The target was the ribosome hibernation promoting factor from Phycisphaerae, or possibly one domain of it. The site was a mostly helical surface, where charged and polar side chains lay among hydrophobic ones, bordered by the start of the chain.

Target sequence: MQIIVTGRHVELTDAIEQYAIKRCDHLEKYREHLQSIEVVLDKAKIEFDVEVKIDVPHHSMFVGRAAHEDLYAGIDQAIDKVDRQLHDWKEKLQSHK

Starting nanobody: QVQLVETGGGLVQPGGSLRLSCTASGFTFGDYFMNWVRQAPGKGLEWLSRIGGGLGYTKYADSVKGRFTISRDNAKNTLYLQMNSLQPDDTAVYFCARFLPLGPGVEPYLDSWGQGTQVTVSS

Backbone model:
Amino acid sequence: MQIIVTGRHVELTDAIEQYAIKRCDHLEKYREHLQSIEVVLDKAKIEFDVEVKIDVPHHSMFVGRAAHEDLYAGIDQAIDKVDRQLHDWKEKLQSHK
Amino acid sequence: QVQLVETGGGLVQPGGSLRLSCTASGFTFGDYFMNWVRQAPGKGLEWLSRIGGGLGYTKYADSVKGRFTISRDNAKNTLYLQMNSLQPDDTAVYFCARFLPLGPGVEPYLDSWGQGTQVTVSS
């Protein structure tokens, strides 16, 4: 399993990178299904754009997006969105009805 | 208290390999990012590599990328550095160090260090 953090128009400080990586640890409960996690951090005029892309073998990519004035809040929101998608997907796998 | 003890240093010929170990105690090892840093004779500290606690995050300085591999065994509270293709310029004292876990907007730093292990690369 691989985690990549990319800054497009955002300088990646150790604080930003460490925070994004630690928030991805909340997805550990799905680790047996995940091939990679990519966190893309970008800045538009007044907001940060955060995109979390999750590659799952044999499935379409899960994508969570958030825009926020606070980069850390944007990371939180994007991670929460993919967490919900993965949670719903995992429940469907287990129910098989 | 927090303790970090490096082992595995020694004398090796150019082109050789060594594997360093760092045994941790006094804290929940898997919760912390861990780092390798070195100090060559008469020079400052050079950060080499970092590893996250969970999902396979690693990062390397350009000077060692492709030659050194960081790894950890959380069940053994041990950090590793596999060093291949060693050259005389790799001669240094090698330290492991703990990265303090931090909240939003707080710049992290290396808060706990081992005493270091000497690596000497010479013919």

All structures and outcomes here were computed from a structural model, so they are plausible predictions that no measurement has checked.

In the starting binder, CDR1 lay against target Gln18, Ile21 and Lys22. CDR2 paired with target Asp14 and Glu17 and reached toward Met1 and Ile3, while CDR3 covered target Ala15, Gln18, Tyr19 and Tyr72. Each mutant was made from, and compared with, the best design so far, the incumbent. Swapped residues are always the binder's, and the partners they touch are the target's.

## Mutant 1

In p.Gly54Ala+p.Tyr57Phe, the glycine had grazed Asp25, Glu28 and Arg31, and the tyrosine had lain against Ile21 and Glu17, hydrogen bonding to the latter. Predicted binding was reduced. No reliable pose emerged, though losing the hydroxyl or the glycine's flexibility may have mattered.

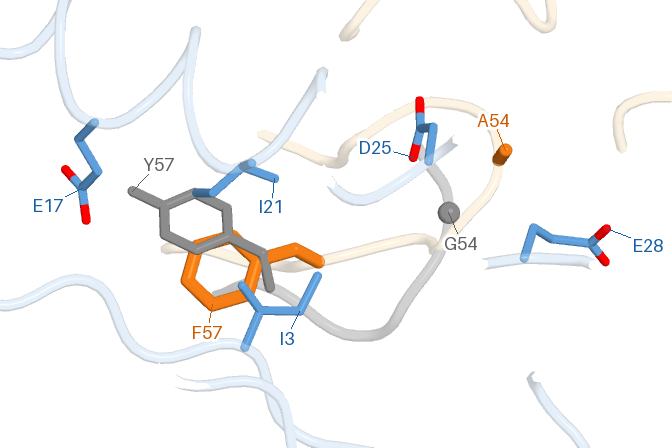
The swaps p.Gly54Ala+p.Tyr57Phe, with old side chains gray, new ones orange, and target residues, including Glu17, Ile21 and Asp25, blue. Here and below, any dashes link polar atoms that lie close in one sampled model; only those that persist from model to model count as bonds in the text.

## Mutant 2

Next, p.Arg50His+p.Leu55Val+p.Pro104Val changed an arginine salt-bridged to Asp14, a leucine nestled among Met1, Ile3, Cys24, Asp25, Glu28 and Arg31, and a proline against Tyr19 and Tyr72. Predicted affinity fell. The binder's placement was uncertain, and no single swap could be blamed.

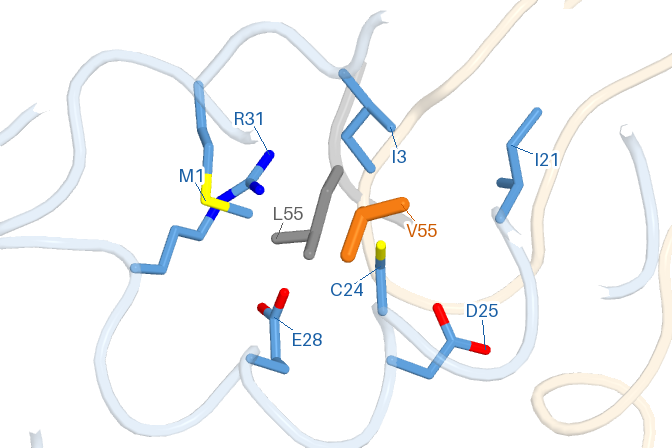
The p.Leu55Val swap near target Met1, Ile3 and Cys24.

## Mutant 3

The pair p.Leu55Ile+p.Lys59Arg altered that same leucine and the lysine paired with Glu17. This mutant was predicted to bind more weakly. It had no dependable pose; since hydrophobicity and charge were conserved, side-chain shape probably mattered.

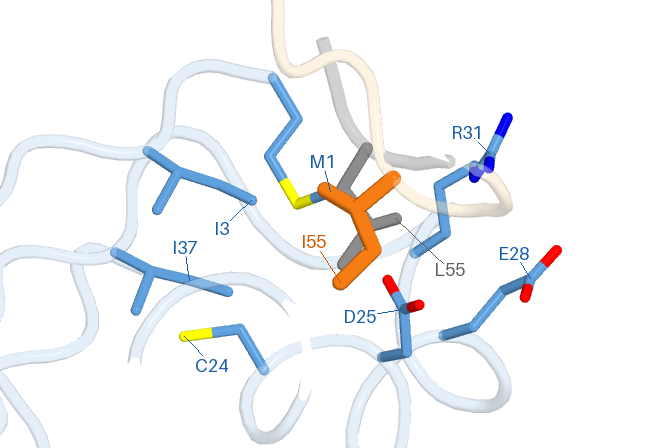
The p.Leu55Ile swap beside target Ile3, Cys24 and Ile37.

## Mutant 4

With p.Phe99Asn, a small amide replaced a CDR3 ring that had rested on Gln18. Predicted affinity rose, and this became the incumbent. Asn99 hydrogen bonded to Gln18, which probably suited the glutamine's polar tip better than a ring did, and binder Arg50 and Leu102 also closed on Gln18. Binder Glu107 no longer sat near the like-charged Asp14, although Arg50 lost its salt bridge and Tyr57 its packing against Glu17.

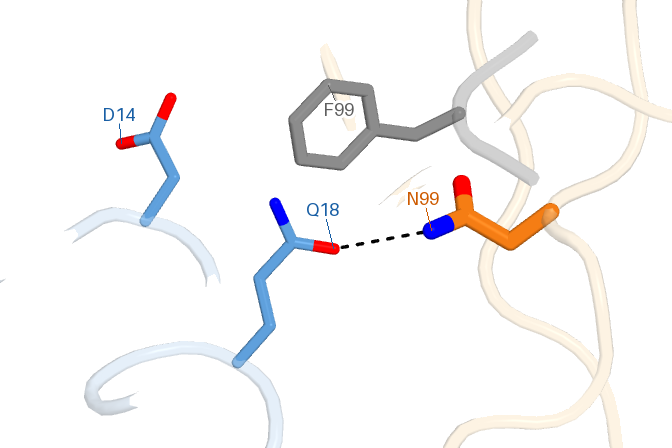
The p.Phe99Asn swap with target Asp14 and Gln18.

## Mutant 5

Before p.Tyr57Val+p.Asn99Asp+p.Pro108Leu, the tyrosine touched Ile21, the asparagine bonded to Gln18, and the proline covered Asp14, Ala15 and Gln18. Predicted binding was greatly reduced. No trustworthy complex formed; a new carboxylate near target Asp14 was one possible cause.

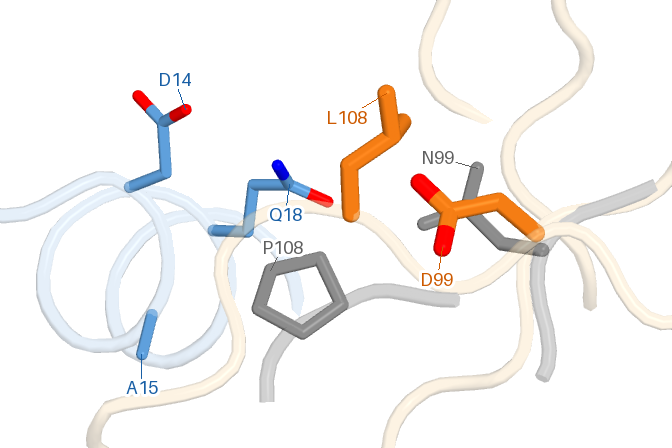
The swaps p.Asn99Asp+p.Pro108Leu, overlaid on the earlier pose, with target Asp14, Ala15 and Gln18.

## Mutant 6

In p.Phe33Gln+p.Leu102Asn, amides replaced a ring spanning Gln18, Ile21 and Lys22 and a leucine touching Gln18 and Lys22. The mutant was far inferior by the score. Its pose was unresolved, perhaps because this stretch of helix needed nonpolar cover.

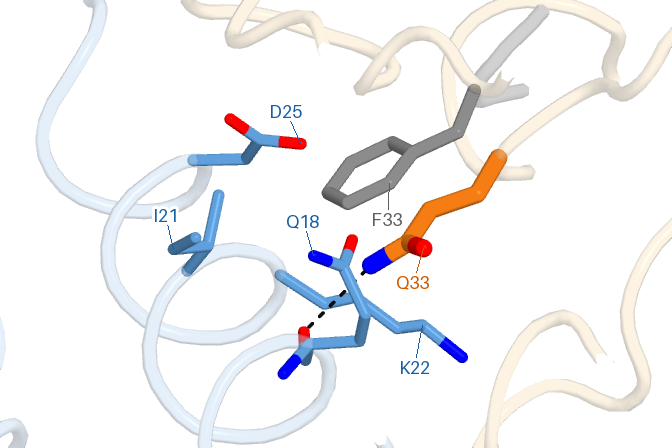
The p.Phe33Gln swap facing target Gln18, Ile21 and Lys22.

## Mutant 7

On its own, p.Leu55Lys put a charge where leucine had contacted Met1, Ile3 and the helix from Cys24 to Arg31. Predicted affinity decreased. Despite the acidic Asp25 and Glu28, lysine found no steady partner, suggesting that nonpolar packing mattered more here than charge. Binder Gly56 gained a backbone bond to Ile3 and Tyr57 regained Glu17, while Gly54 lost a backbone bond to Arg31.

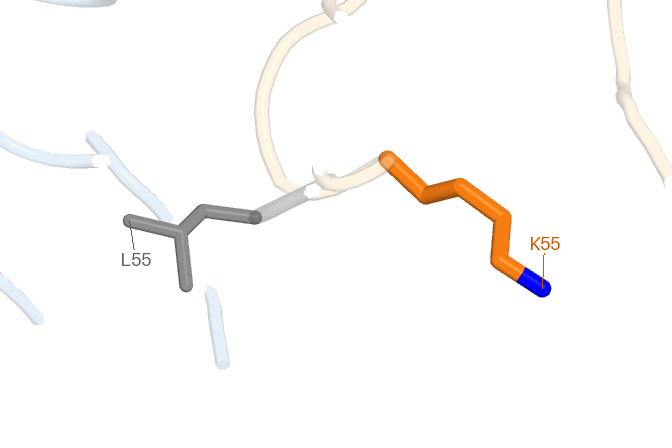
The p.Leu55Lys swap, with the old binder overlaid on the new pose and no target residue close enough to draw.

## Mutant 8

The swaps p.Leu55Tyr+p.Gly103Leu+p.Gly105Phe enlarged the leucine beside Met1 and Ile3 and two glycines that had brushed Tyr19 and Tyr72, respectively. Predicted affinity fell sharply. The binder could not be placed reliably, possibly through crowding.

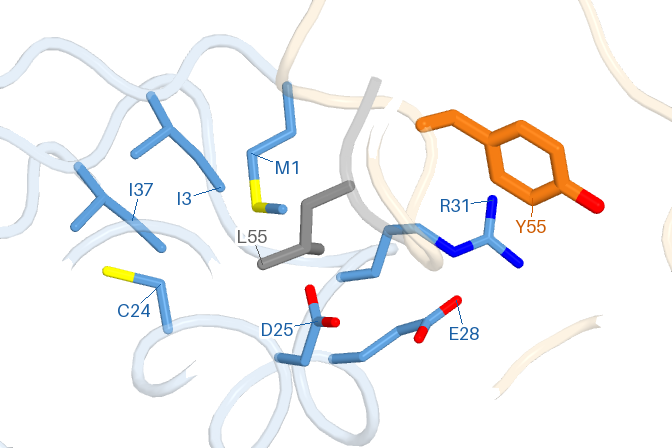
The p.Leu55Tyr swap among target Met1, Ile3 and Glu28.

## Mutant 9

In p.Tyr57His+p.Leu102Ile, the tyrosine had touched Ile21, and the leucine Gln18 and Lys22. Predicted binding improved, and both swaps were carried forward. His57 now reached Ile3 as well, and Ile102 added Tyr19. The binder's backbone gained hydrogen bonds from Gly54 to Asp25 and from Leu55 to Asp25 and Arg31. A smaller ring may have let CDR2 settle closer, or isoleucine's branching may have fitted the helix better.

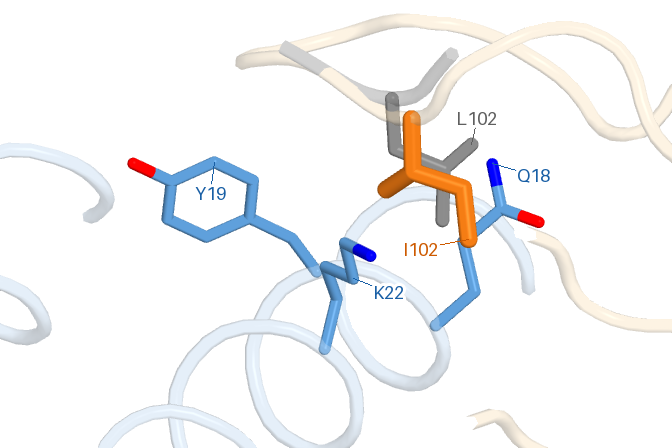
The p.Leu102Ile swap against target Gln18, Tyr19 and Lys22.

## Mutant 10

Within CDR2, p.Gly54Asp+p.Leu55Asp+p.His57Met changed both residues whose backbones bonded to Asp25 and Arg31, plus the histidine on Ile3 and Ile21. The mutant was predicted to bind far more weakly. No convincing pose remained; target Asp25 and Glu28 plausibly repelled the new acids.

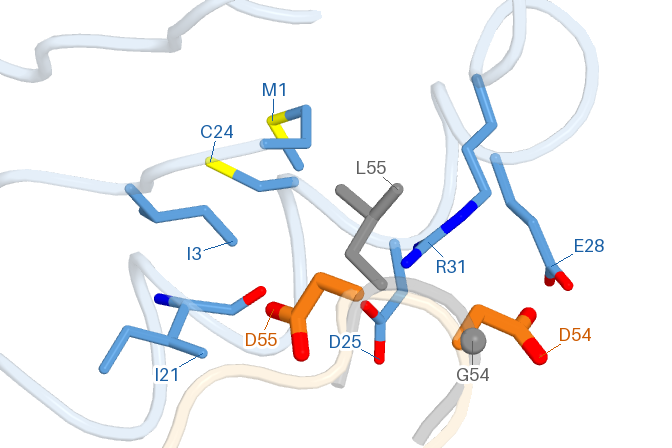
The swaps p.Gly54Asp+p.Leu55Asp, overlaid on the earlier pose, with target Asp25, Glu28 and Arg31.

## Mutant 11

The single swap p.Leu55Gln gave a polar tip to the side chain lodged between Ile3 and the helix. Predicted affinity decreased steeply. Glutamine still touched Met1, Ile3 and Glu28 but stopped packing against Cys24, Asp25 and Arg31, probably because an amide is costly to bury. Binder Gly54 lost its bond to Arg31 and Ile102 its contact with Lys22, and a new salt bridge from Lys59 to Asp14 did not compensate.

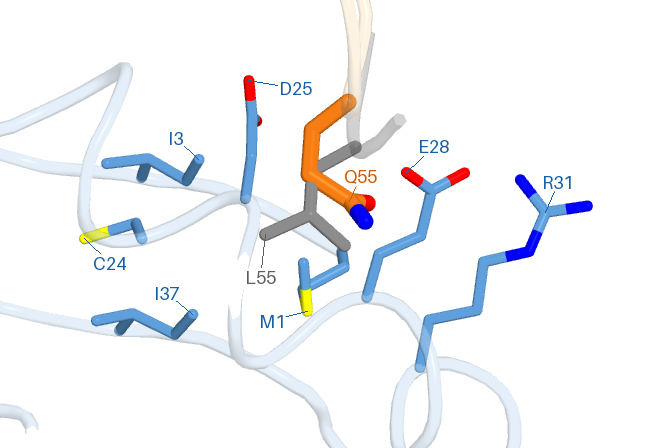
The p.Leu55Gln swap with target Met1, Ile3, Cys24 and Glu28.

## Mutant 12

With p.Leu55Gly, the side chain filling that same patch was removed altogether. Predicted binding was much reduced. The model settled on no clear pose, consistent with leucine anchoring CDR2.

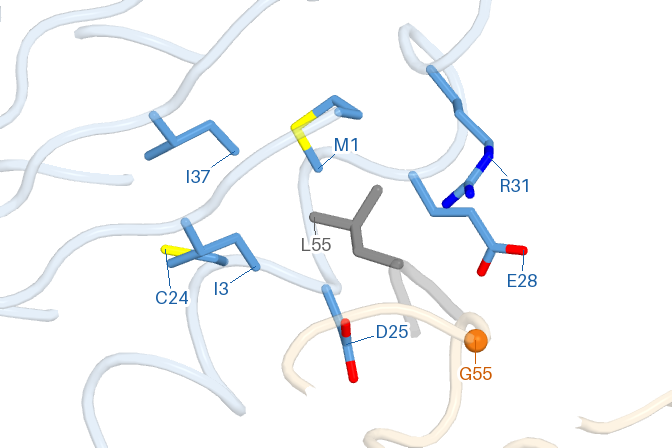
The p.Leu55Gly swap, overlaid on the earlier pose, near target Met1, Ile3 and Cys24.

## Mutant 13

In CDR3, p.Asn99Leu+p.Pro104Asn+p.Pro108His replaced an asparagine by then only skimming Gln18, one proline on Tyr19 and Tyr72, and another on Asp14 and Gln18. By the score, it was markedly inferior. The pose was uncertain; losing both prolines may have loosened the loop.

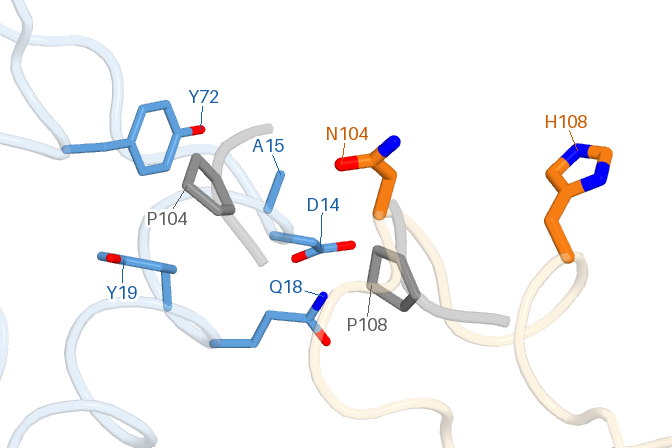
The swaps p.Pro104Asn+p.Pro108His, overlaid on the earlier pose, with target Asp14, Gln18, Tyr19 and Tyr72.

## Mutant 14

Before p.Phe33Ile+p.Ile102Leu+p.Gly105His, the phenylalanine and isoleucine shared Gln18 and Lys22 and touched Ile21 and Tyr19, respectively, while the glycine grazed Tyr72. Predicted affinity fell a long way. His105 bonded to Asp70 and leaned on Tyr72, but Ile33 scarcely reached Gln18, Leu102 kept only Gln18, and binder Pro108 left Asp14. Thinner packing along the helix likely outweighed the histidine's contacts.

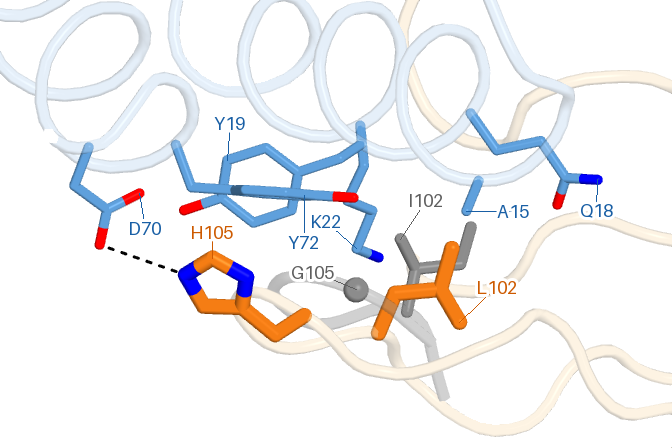
The swaps p.Ile102Leu+p.Gly105His with target Gln18, Tyr19, Asp70 and Tyr72.

## Mutant 15

The pair p.Gly53Val+p.Leu55Gly added bulk at a glycine that lightly touched Asp25 and removed the leucine beside Met1 and Ile3. Much weaker binding was predicted. There was no credible pose, as with p.Leu55Gly alone, so a nearby valine apparently could not stand in for leucine.

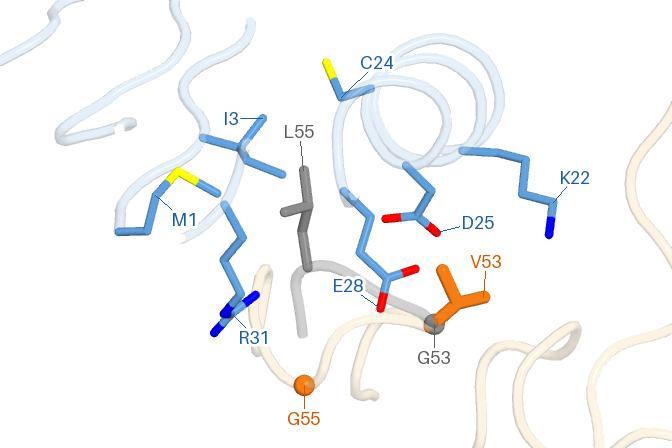
The swaps p.Gly53Val+p.Leu55Gly, overlaid on the earlier pose, with target Ile3, Lys22 and Asp25.

## Mutant 16

In CDR1, p.Asp31Trp replaced an aspartate that had a backbone hydrogen bond to Lys22. Predicted affinity decreased greatly. No firm pose was found, and a backbone contact alone did not explain the loss; tryptophan's bulk or the missing charge near the lysine might.

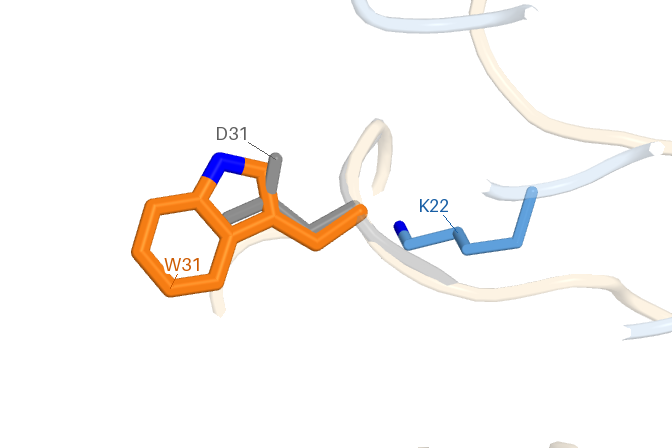
The p.Asp31Trp swap, overlaid on the earlier pose, beside target Lys22.

## Mutant 17

In p.Gly52Phe+p.His57Tyr+p.Gly103Leu, Gly52 had lacked a steady partner, His57 had touched Ile3 and Ile21, and Gly103 had brushed Tyr19. The mutant was predicted to bind more tightly and became the incumbent. Phe52 lay across Lys22 and Asp25, whereas Tyr57 kept only Ile21 and Leu103 hardly met Tyr19. Binder Ile102 gained a backbone bond to Lys22 as binder Asp31 and Phe33 let go of that lysine, and Leu55 stopped packing against Asp25. Phenylalanine covering the lysine's aliphatic stem was a plausible reason, though no swap was tested alone.

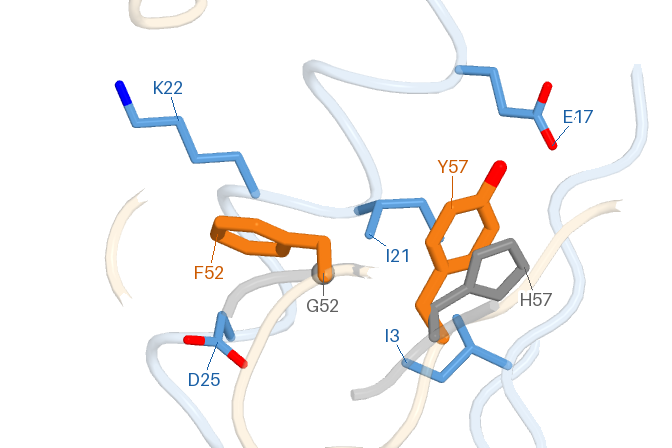
The swaps p.Gly52Phe+p.His57Tyr with target Ile21, Lys22 and Asp25.

## The resulting design

Mutant 17 was the best overall, far superior to the start by the score, with a confidently modelled interface. It differed from the start by p.Gly52Phe+p.Phe99Asn+p.Leu102Ile+p.Gly103Leu.

Final sequence: QVQLVETGGGLVQPGGSLRLSCTASGFTFGDYFMNWVRQAPGKGLEWLSRIFGGLGYTKYADSVKGRFTISRDNAKNTLYLQMNSLQPDDTAVYFCARNLPILPGVEPYLDSWGQGTQVTVSS

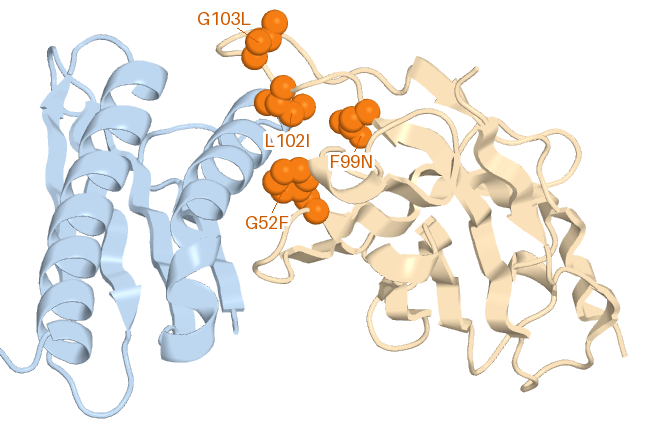
The final complex, with the target pale blue, the binder pale orange, and side chains differing from the start as orange spheres.

## What the target wants

The predictions most clearly favored leucine at binder position 55, against target Met1, Ile3 and the adjacent helix, and a small neutral hydrogen-bonding residue, asparagine, at 99 facing Gln18. On the less direct evidence of combined swaps, they favored nonpolar cover for the helix from binder Phe33, Phe52 and Ile102, a tyrosine or histidine at 57 over Ile21, and prolines at 104 and 108. The best design also kept Arg50 and Lys59 opposite target Asp14 and Glu17, and Gly54 bonded through its backbone to Asp25.

The predictions disfavored lysine, glutamine or glycine at binder position 55 and tryptophan at 31. More tentatively, they argued against replacing the ring at 33 or adding acids near the target's own carboxylates.